Designing a minibinder against a sugar ABC transporter substrate-binding protein

The target is a sugar ABC transporter substrate-binding protein from Gammaproteobacteria.

Target sequence: MDISFAEEEFEFYKIGVGDILTINVWGNPELTSQVPVRPDGYISIPLVGDISASGFDAASLTTTIAELLQEQLRNPQVTVIVSQVNSREYISRVRITGAVQSPRSIPYARGMSVLDAILEAGGVNDVASANRAKLYRQVDGQLLNFDIKLDDILLRGLLETNYPMRAGDVITVPERLF

Starting binder: SKEKYLDLLKEIFKNSDGFSPSNKKQLKKILENHEQYSEEQFSKSFMVQLEFFEDFNGEDKAKELYDKLQ

Computed backbone of the complex, before any changes:
Amino acid sequence: MDISFAEEEFEFYKIGVGDILTINVWGNPELTSQVPVRPDGYISIPLVGDISASGFDAASLTTTIAELLQEQLRNPQVTVIVSQVNSREYISRVRITGAVQSPRSIPYARGMSVLDAILEAGGVNDVASANRAKLYRQVDGQLLNFDIKLDDILLRGLLETNYPMRAGDVITVPERLF
Amino acid sequence: SKEKYLDLLKEIFKNSDGFSPSNKKQLKKILENHEQYSEEQFSKSFMVQLEFFEDFNGEDKAKELYDKLQ
């Protein structure tokens, strides 16, 4: 079983510049390749040449590649996998997880605060330990974490941990131990 | 001093056009009710709000504002 977190995300995911795609052509391993999405949004495929990939999902791209390969192969079987998500559109999101009403991934926008992100997730739920929340952030390959006092923010209007969100940030709200 | 942080937060608010509505509302509340807050709360709030200020006004202007703490 090779089910990964990527399958669920990729059903709604649009390919973007910088992504690495794996193109599998069944029965033709020399055509199977990993290709980057170039800055112009195109990928280079053996026998097919350059095709537009940015803005399409993997299923649409699979269909396009298979149609183009029909000129060279009989009944080509093609699979497109986003093997590495590097696009700024995807990494420009923040995630809210744990004891919130609606855990979700939302688009990052400049000026978004911790409060804004929590409100988009519907606030904390009944079992939340809101002052033990954490903000996780990747900086130069290192994972940092910051304490968030969500009750202070939500109930007392305090700004001390209402940090600016950055693209890729994850807020985690733990459950109470009781 | 608390008065220094208050003045600096007021200057941040004057330059907060890009801030989210929820953030601006909370900042306005703190400024209107400033007597209820300690210097430590202002200091920590200033540091957080300075990050937002830098995002919209640039590193040089944020540095200038920070240097006024001296």
């Amino acid at each position: 079983m090779d089910i990964s977190f990527a399958e669920e995300e990729f059903e709604f995911y649009k390919i973007g510049v910088g992504d690495i795609l794996t193109i599998n052509v069944w029965g033709n391993p020399e055509l199977t390749s990993q290709v980057p999405v170039r800055p112009d949004g195109y990928i280079s495929i053996p026998l097919v040449g350059d095709i537009s990939a940015s803005g399409f999902d993997a299923a649409s791209l699979t269909t396009t590649i298979a149609e183009l390969l029909q000129e060279q192969l009989r009944n080509p079987q093609v699979t497109v996998i986003v093997s590495q998500v590097n696009s700024r559109e995807y990494i420009s999101r923040v995630r809210i997880t744990g004891a919130v009403q609606s855990p979700r991934s939302i688009p990052y926008a400049r000026g978004m605060s911790v409060l804004d992100a929590i409100l988009e997730a519907g606030g904390v739920n009944d079992v939340a330990s809101a002052n033990r929340a954490k903000l996780y952030r990747q900086v130069d390959g290192q994972l940092l974490n910051f304490d968030i006092k969500l009750d202070d923010i939500l109930l007392r209007g305090l700004l001390e941990t209402n940090y600016p969100m950055r693209a890729g940030d994850v807020i985690t709200v733990p459950e109470r131990l009781f | 001093s608390k008065e220094k942080y208050l003045d600096l937060l007021k200057e941040i608010f004057k330059n907060s056009d890009g801030f989210s509505p929820s953030n601006k509302k909370q900042l306005k509340k703190i400024l209107e009710n400033h007597e209820q807050y300690s210097e430590e709360q202002f200091s920590k709030s200033f540091m957080v709000q300075l990050e937002f200020f830098e995002d919209f006004n640039g590193e040089d202007k944020a540095k200038e504002l920070y240097d006024k703490l001296q």

All structures and effects on binding here are a prediction model's plausible estimates, not measurements.

1. What does histidine in place of the binder's Phe52 do? It gives a poorer predicted binder than the parent, the best design so far. Phe52, in helix 3, lies against the target's Gly111, Ser113, Tyr163 and Pro164. Histidine hydrogen-bonds to the Asn162 backbone but loses Gly111 and Tyr163, suggesting that the larger, nonpolar ring covers this patch better here.

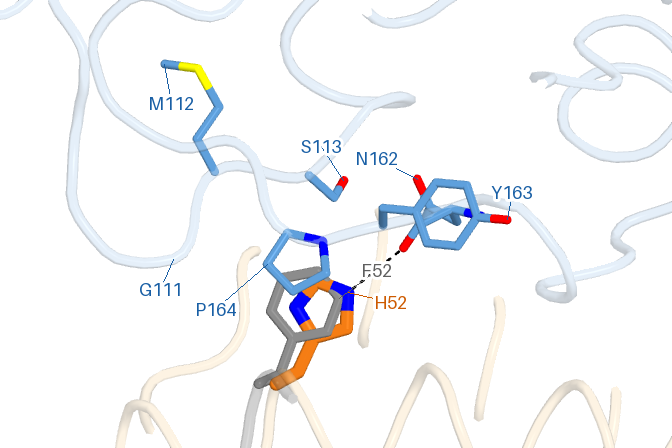
Histidine in place of Phe52 near Tyr163 and Pro164, with the old side chain gray, the new one orange and target residues blue. Only one of the repeated predictions is pictured each time, with dashes for its possible hydrogen bonds; some don't hold up in repeat predictions, and the text doesn't count them.

2. How does methionine in place of Ile30 fare? This is a better predicted binder and becomes the parent. Both side chains, in helix 2, touch the target's Leu159. Elsewhere, the binder's Tyr37 and Ser45 gain hydrogen bonds to the target backbone at Arg156 and Leu159, so flexible methionine may let its neighbors settle more favorably.

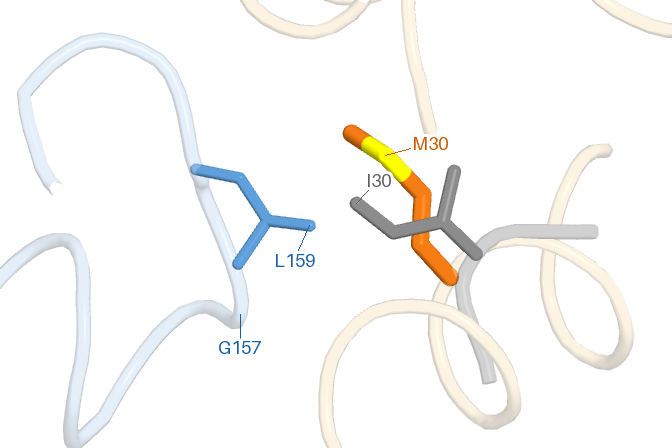
Methionine in place of Ile30, with target Gly157 and Leu159.

3. What follows from glutamine in place of Tyr37, methionine in place of Glu51 and glutamine in place of Phe52? The variant is a far poorer predicted binder, with no reliable placement on the target. Removing the aromatic rings that met the target's Leu158 and Tyr163 plausibly costs nonpolar contact, but no single replacement can be blamed.

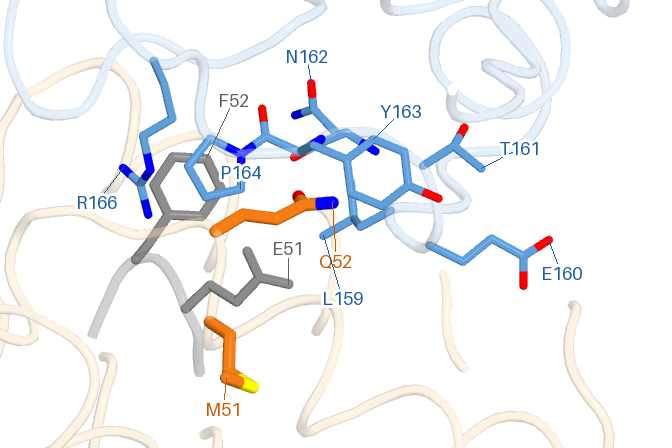
Glutamine at 52 and methionine at 51, overlaid on the parent's pose near target Tyr163 and Pro164.

4. What about glutamine in place of Asn23? The result is a poorer predicted binder. Asn23, in helix 2, grazes the target's Asn162; the longer glutamine brushes more of the surface without engaging it firmly. Meanwhile the binder's Ser22 loses its hydrogen bond to the target's Asp116, which may contribute.

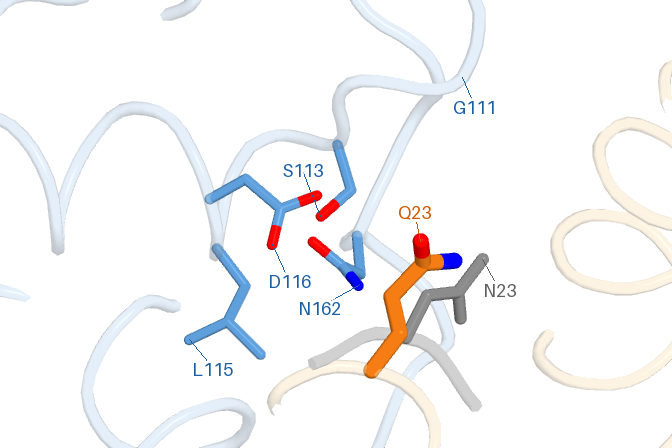
Glutamine in place of Asn23, with target Ser113, Asp116 and Asn162.

5. How do aspartate in place of Ser20, aspartate in place of Lys44 and isoleucine in place of Phe52 act together? They make a far poorer predicted binder. In the parent, Ser20 hydrogen-bonds to the target's Asp116 and Lys44 rests against its Glu160, so both replacements would put acid beside acid. Repulsion may explain why the binder moves, with Asp20 now meeting the target's Tyr136, Asp44 its Arg104, and Ile52 its Arg95 and Val170.

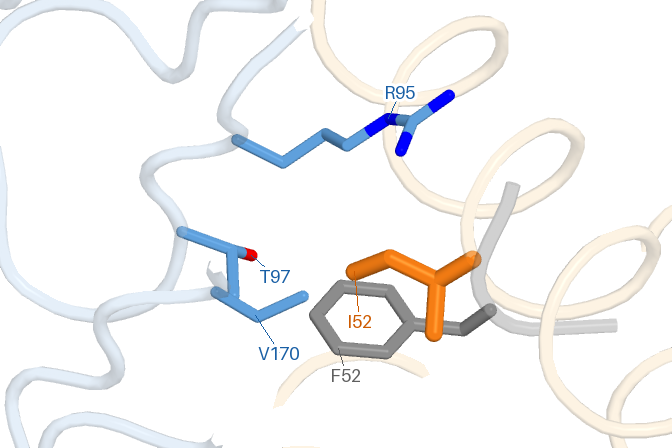
Isoleucine in place of Phe52, with the parent overlaid on the variant's pose near target Arg95 and Val170.

6. What happens with aspartate in place of Ser20 and phenylalanine in place of Tyr37? The pair yields a far poorer predicted binder whose position is uncertain. These loop replacements again bring a negative charge toward the target's Asp116 and remove the hydroxyl available to bond with its Arg156 backbone. This trial cannot separate the two effects.

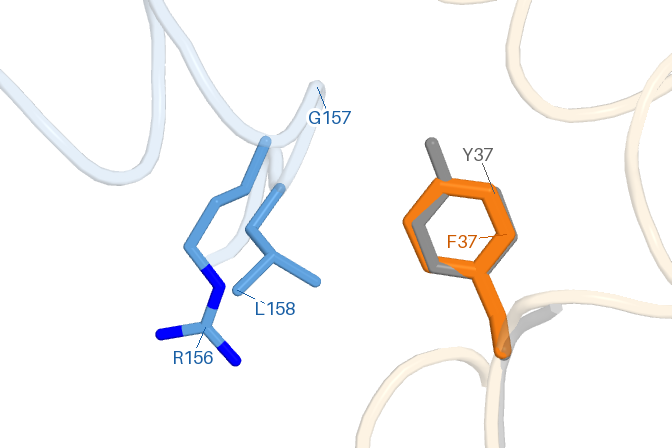
Phenylalanine in place of Tyr37, overlaid on the parent's pose near target Arg156 and Leu158.

7. How does leucine in place of Lys29 combine with histidine in place of Phe52? This variant is a poorer predicted binder. Neither residue at 29, in helix 2, touches the target consistently. His52 again trades the target's Gly111 and Tyr163 for a backbone hydrogen bond, making it the likelier cause.

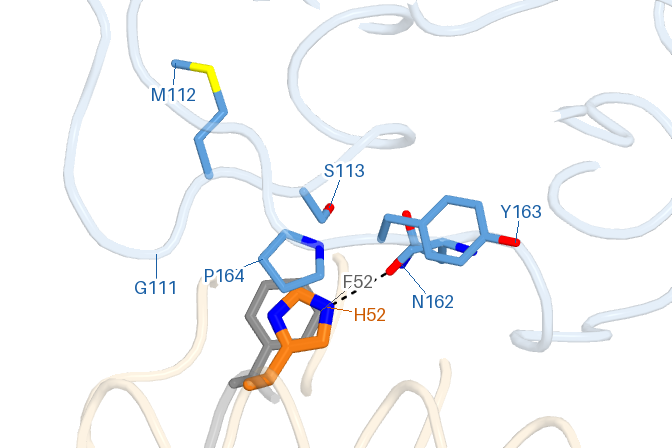
Histidine in place of Phe52, with target Gly111, Asn162 and Tyr163.

8. What does histidine in place of Phe56 do? A far poorer predicted binder results. Phe56, in helix 3, leans on the target's Arg110 and Gly111, whereas histidine only skims Gly111. Losing Arg110 may matter in this parent, and a new salt bridge from the binder's Glu51 to the target's Arg166 does not compensate.

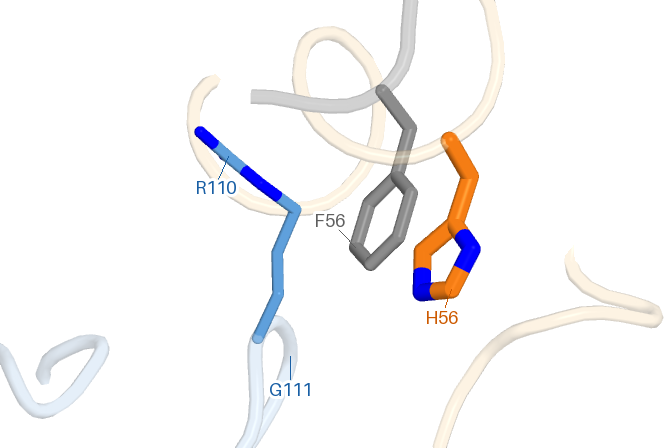
Histidine in place of Phe56, with target Arg110 and Gly111.

9. And methionine in place of Phe56? It is about as good a predicted binder as the parent, which stays. Methionine lets go of the target's Gly111 but still lies along Arg110, suggesting that a nonpolar side chain suffices without an aromatic ring.

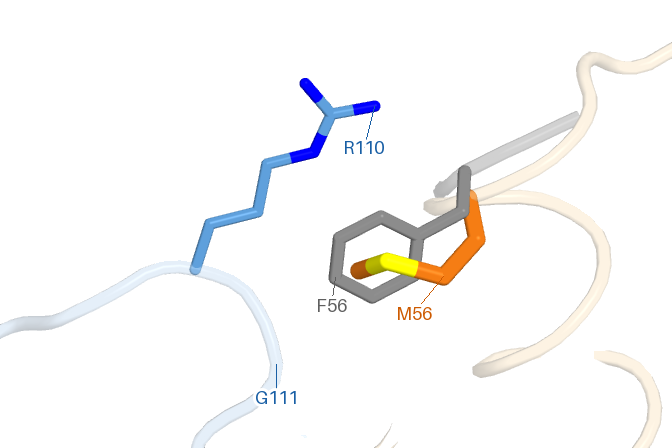
Methionine in place of Phe56, with target Arg110 and Gly111.

10. What comes of valine in place of Gln26 with histidine in place of Phe56? The design is a far poorer predicted binder, with no dependable docking. Gln26, in helix 2, touches the target's Leu115 and Leu159 and hydrogen-bonds to its Ile153 backbone, a bond valine's side chain cannot make. His56 was already costly alone, so valine's share is unknown.

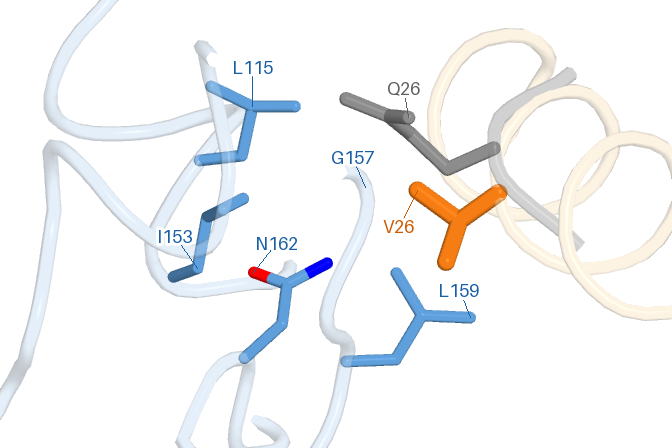
Valine in place of Gln26, overlaid on the parent's pose near target Leu115, Ile153 and Leu159.

11. How does isoleucine in place of Asp55 compare? It is an equally good predicted binder, more or less, and is not kept. This helix 3 position gives up a salt bridge to the target's Arg166, gaining contact with Arg110 and Pro164 and a hydrogen bond from its own backbone to Arg110. The exchange appears to balance out.

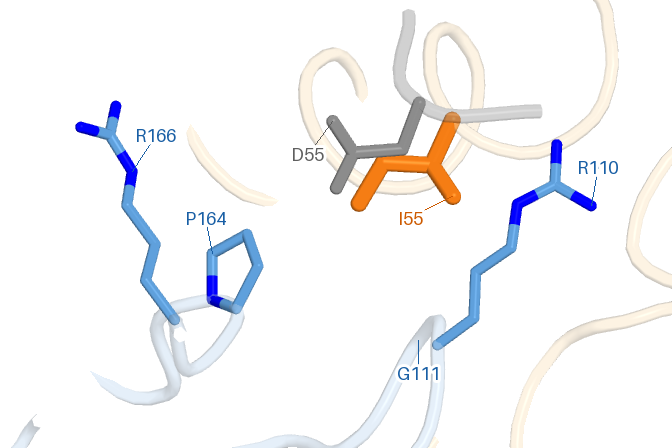
Isoleucine in place of Asp55, with target Arg110, Pro164 and Arg166.

12. What if phenylalanine in place of Tyr37 accompanies isoleucine in place of Asp55? Together they give a better predicted binder, the new parent. Phe37 loses tyrosine's hydrogen bond but rests against the target's Arg156 and Leu158, while Ile55 covers Arg110, Gly111 and Pro164. The binder's Gln26 and Lys29 gain bonds to the target's Leu154 backbone. Since Ile55 alone changed little, Phe37 appears to help in its company, which points to Asp20 as the problem in trial 6.

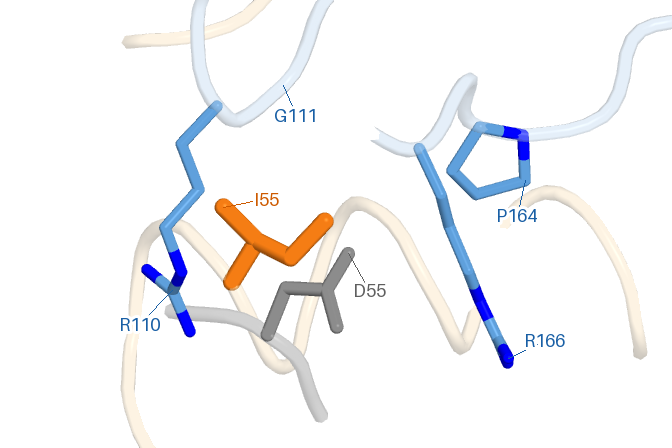
Isoleucine in place of Asp55, with target Arg110, Gly111 and Pro164.

13. What does histidine in place of Phe56 do in this parent? It leaves a comparable predicted binder, and the parent stands. Phe56 now touches only the target's Gly111, which histidine grazes. With Arg110 already out of Phe56's grasp, there is probably less to lose than in trial 8.

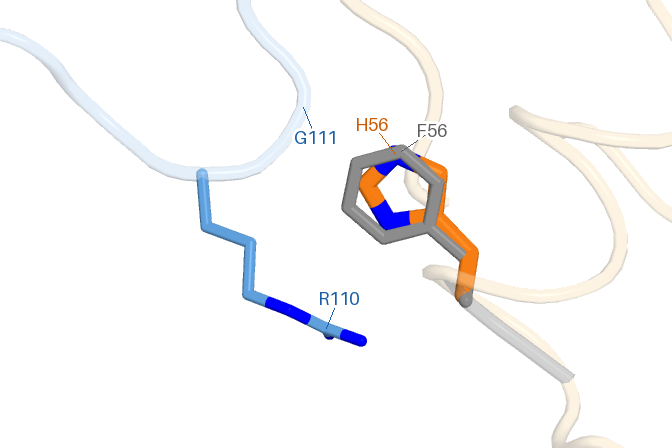
Histidine in place of Phe56, with target Arg110 and Gly111.

14. How about methionine in place of Ile55? This too is a similar predicted binder and is not adopted. Methionine keeps the target's Pro164 but loses Arg110 and Gly111. The contacts do not explain why this costs so little, though Arg110 seems dispensable in this parent.

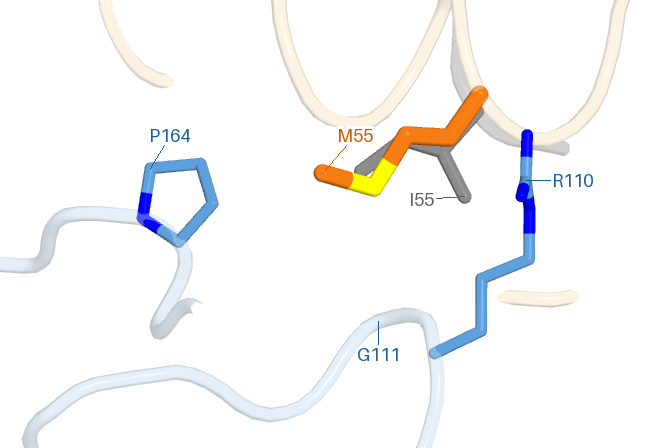
Methionine in place of Ile55, with target Arg110, Gly111 and Pro164.

15. What results from glutamine in place of Asn23, leucine in place of Lys29 and histidine in place of Phe52? The variant is neither a better nor a poorer predicted binder to any clear degree, so the parent remains. Leu29 forfeits lysine's bonds to the target's Leu154 and Leu155 backbone, and His52 again loses Gly111 and Tyr163. Gln23 now hydrogen-bonds to the target's Gly111 backbone and Asp116, perhaps offsetting those losses.

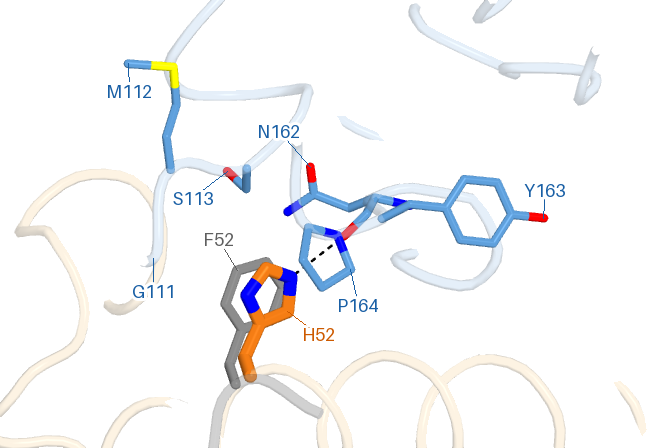
Histidine in place of Phe52, with target Ser113, Asn162 and Pro164.

16. How do serine in place of Met30, alanine in place of Phe42 and histidine in place of Phe56 fare? They produce a better predicted binder, and all are carried forward. Ser30 keeps methionine's contact with the target's Leu159 and adds a hydrogen bond to the Gly157 backbone. Position 42, in helix 3, has no lasting target contact either way, and His56 only skims Gly111. The binder's Asn23 gains hydrogen bonds to the target's Ser113, Asp116 and Asn162. Smaller side chains may permit a closer fit, but the credit cannot be divided.

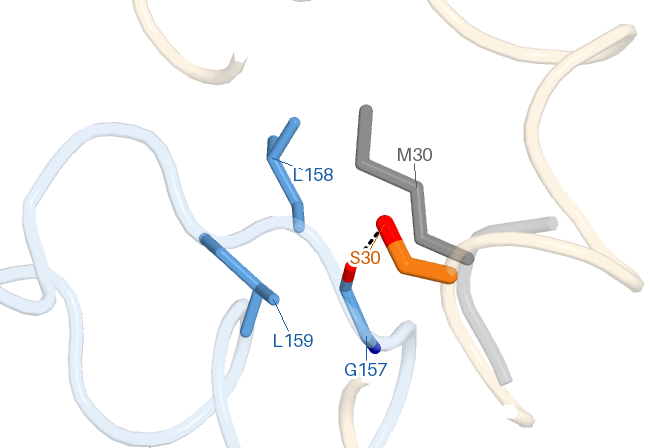
Serine in place of Met30, with target Gly157, Leu158 and Leu159.

17. What do arginine in place of Lys29 and leucine in place of Lys44 do? They leave a far poorer predicted binder that cannot be placed with confidence. Lys29 bonded to the target's Leu154 backbone, where arginine's bulkier tip may fit badly. Leucine removes a positive charge beside the target's Glu160. Either could be responsible.

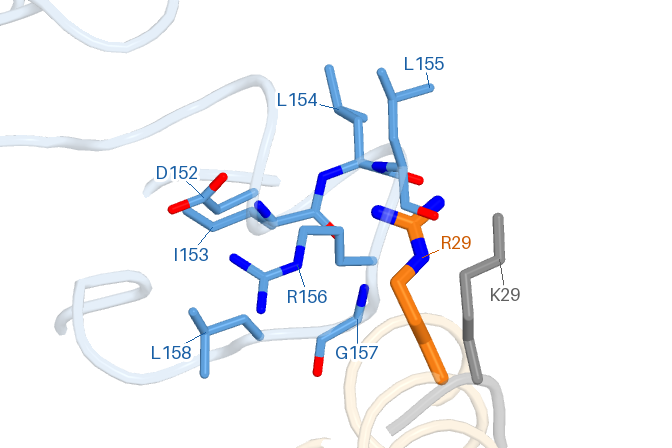
Arginine in place of Lys29, overlaid on the parent's pose near target Leu154, Arg156 and Gly157.

18. What happens with glutamate in place of Gln26 and methionine in place of Ser45? This is a far poorer predicted binder, lacking a credible bound arrangement. Gln26 bonded to the target backbone at Ile153 and Leu154, and Ser45, in helix 3, at Glu160. Glutamate cannot donate hydrogen bonds to backbone carbonyls, and methionine is larger and has no hydroxyl, so both are plausible causes.

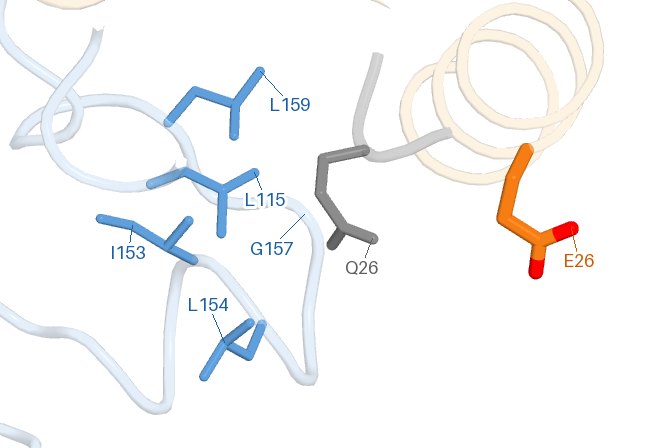
Glutamate in place of Gln26, overlaid on the parent's pose near target Leu115, Ile153 and Leu154.

The best design comes from trial 16 and is a far better predicted binder than the start, with a confidently modelled interface. It carries Ser30, Phe37, Ala42, Ile55 and His56.

Final binder: SKEKYLDLLKEIFKNSDGFSPSNKKQLKKSLENHEQFSEEQASKSFMVQLEFFEIHNGEDKAKELYDKLQ

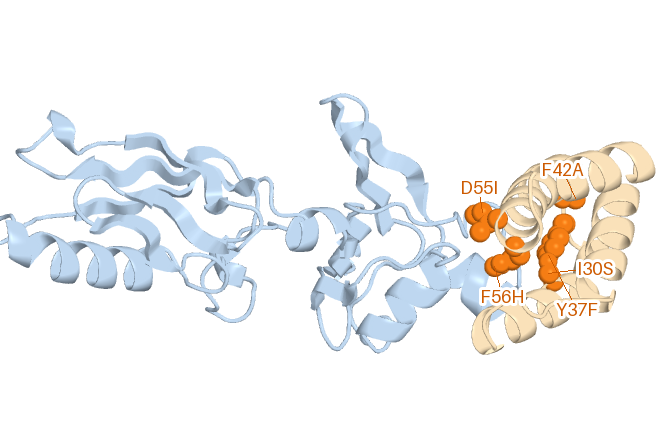
The final complex, with the target pale blue, the binder pale orange and side chains that differ from the start as orange spheres.

The predictions favor a binder that pairs hydrogen bonds to the target's backbone with nonpolar cover. The binder's Gln26, Lys29, Ser30 and Asn33 bond along the target's Ile153 to Gly157, and Ser45 bonds at Glu160. Ser20 and Asn23 offer small, neutral polar groups to the target's Asp116. Nonpolar contact comes from the binder's Leu27 against Leu159, Phe37 against Leu158, Val48 and Phe52 against Tyr163, and Phe52 and Ile55 against Pro164. Position 55 also accepts methionine, and 56 tolerates histidine with Ile55 and Phe37 present.

The predictions also favor keeping phenylalanine at 52, although histidine passed in one combination. They discourage acids at binder positions 20 and 44, which face the target's Asp116 and Glu160, and the loss of hydrogen-bond donors at 26 and 45 or lysine at 44. Those last cautions rest on combined replacements and are less certain.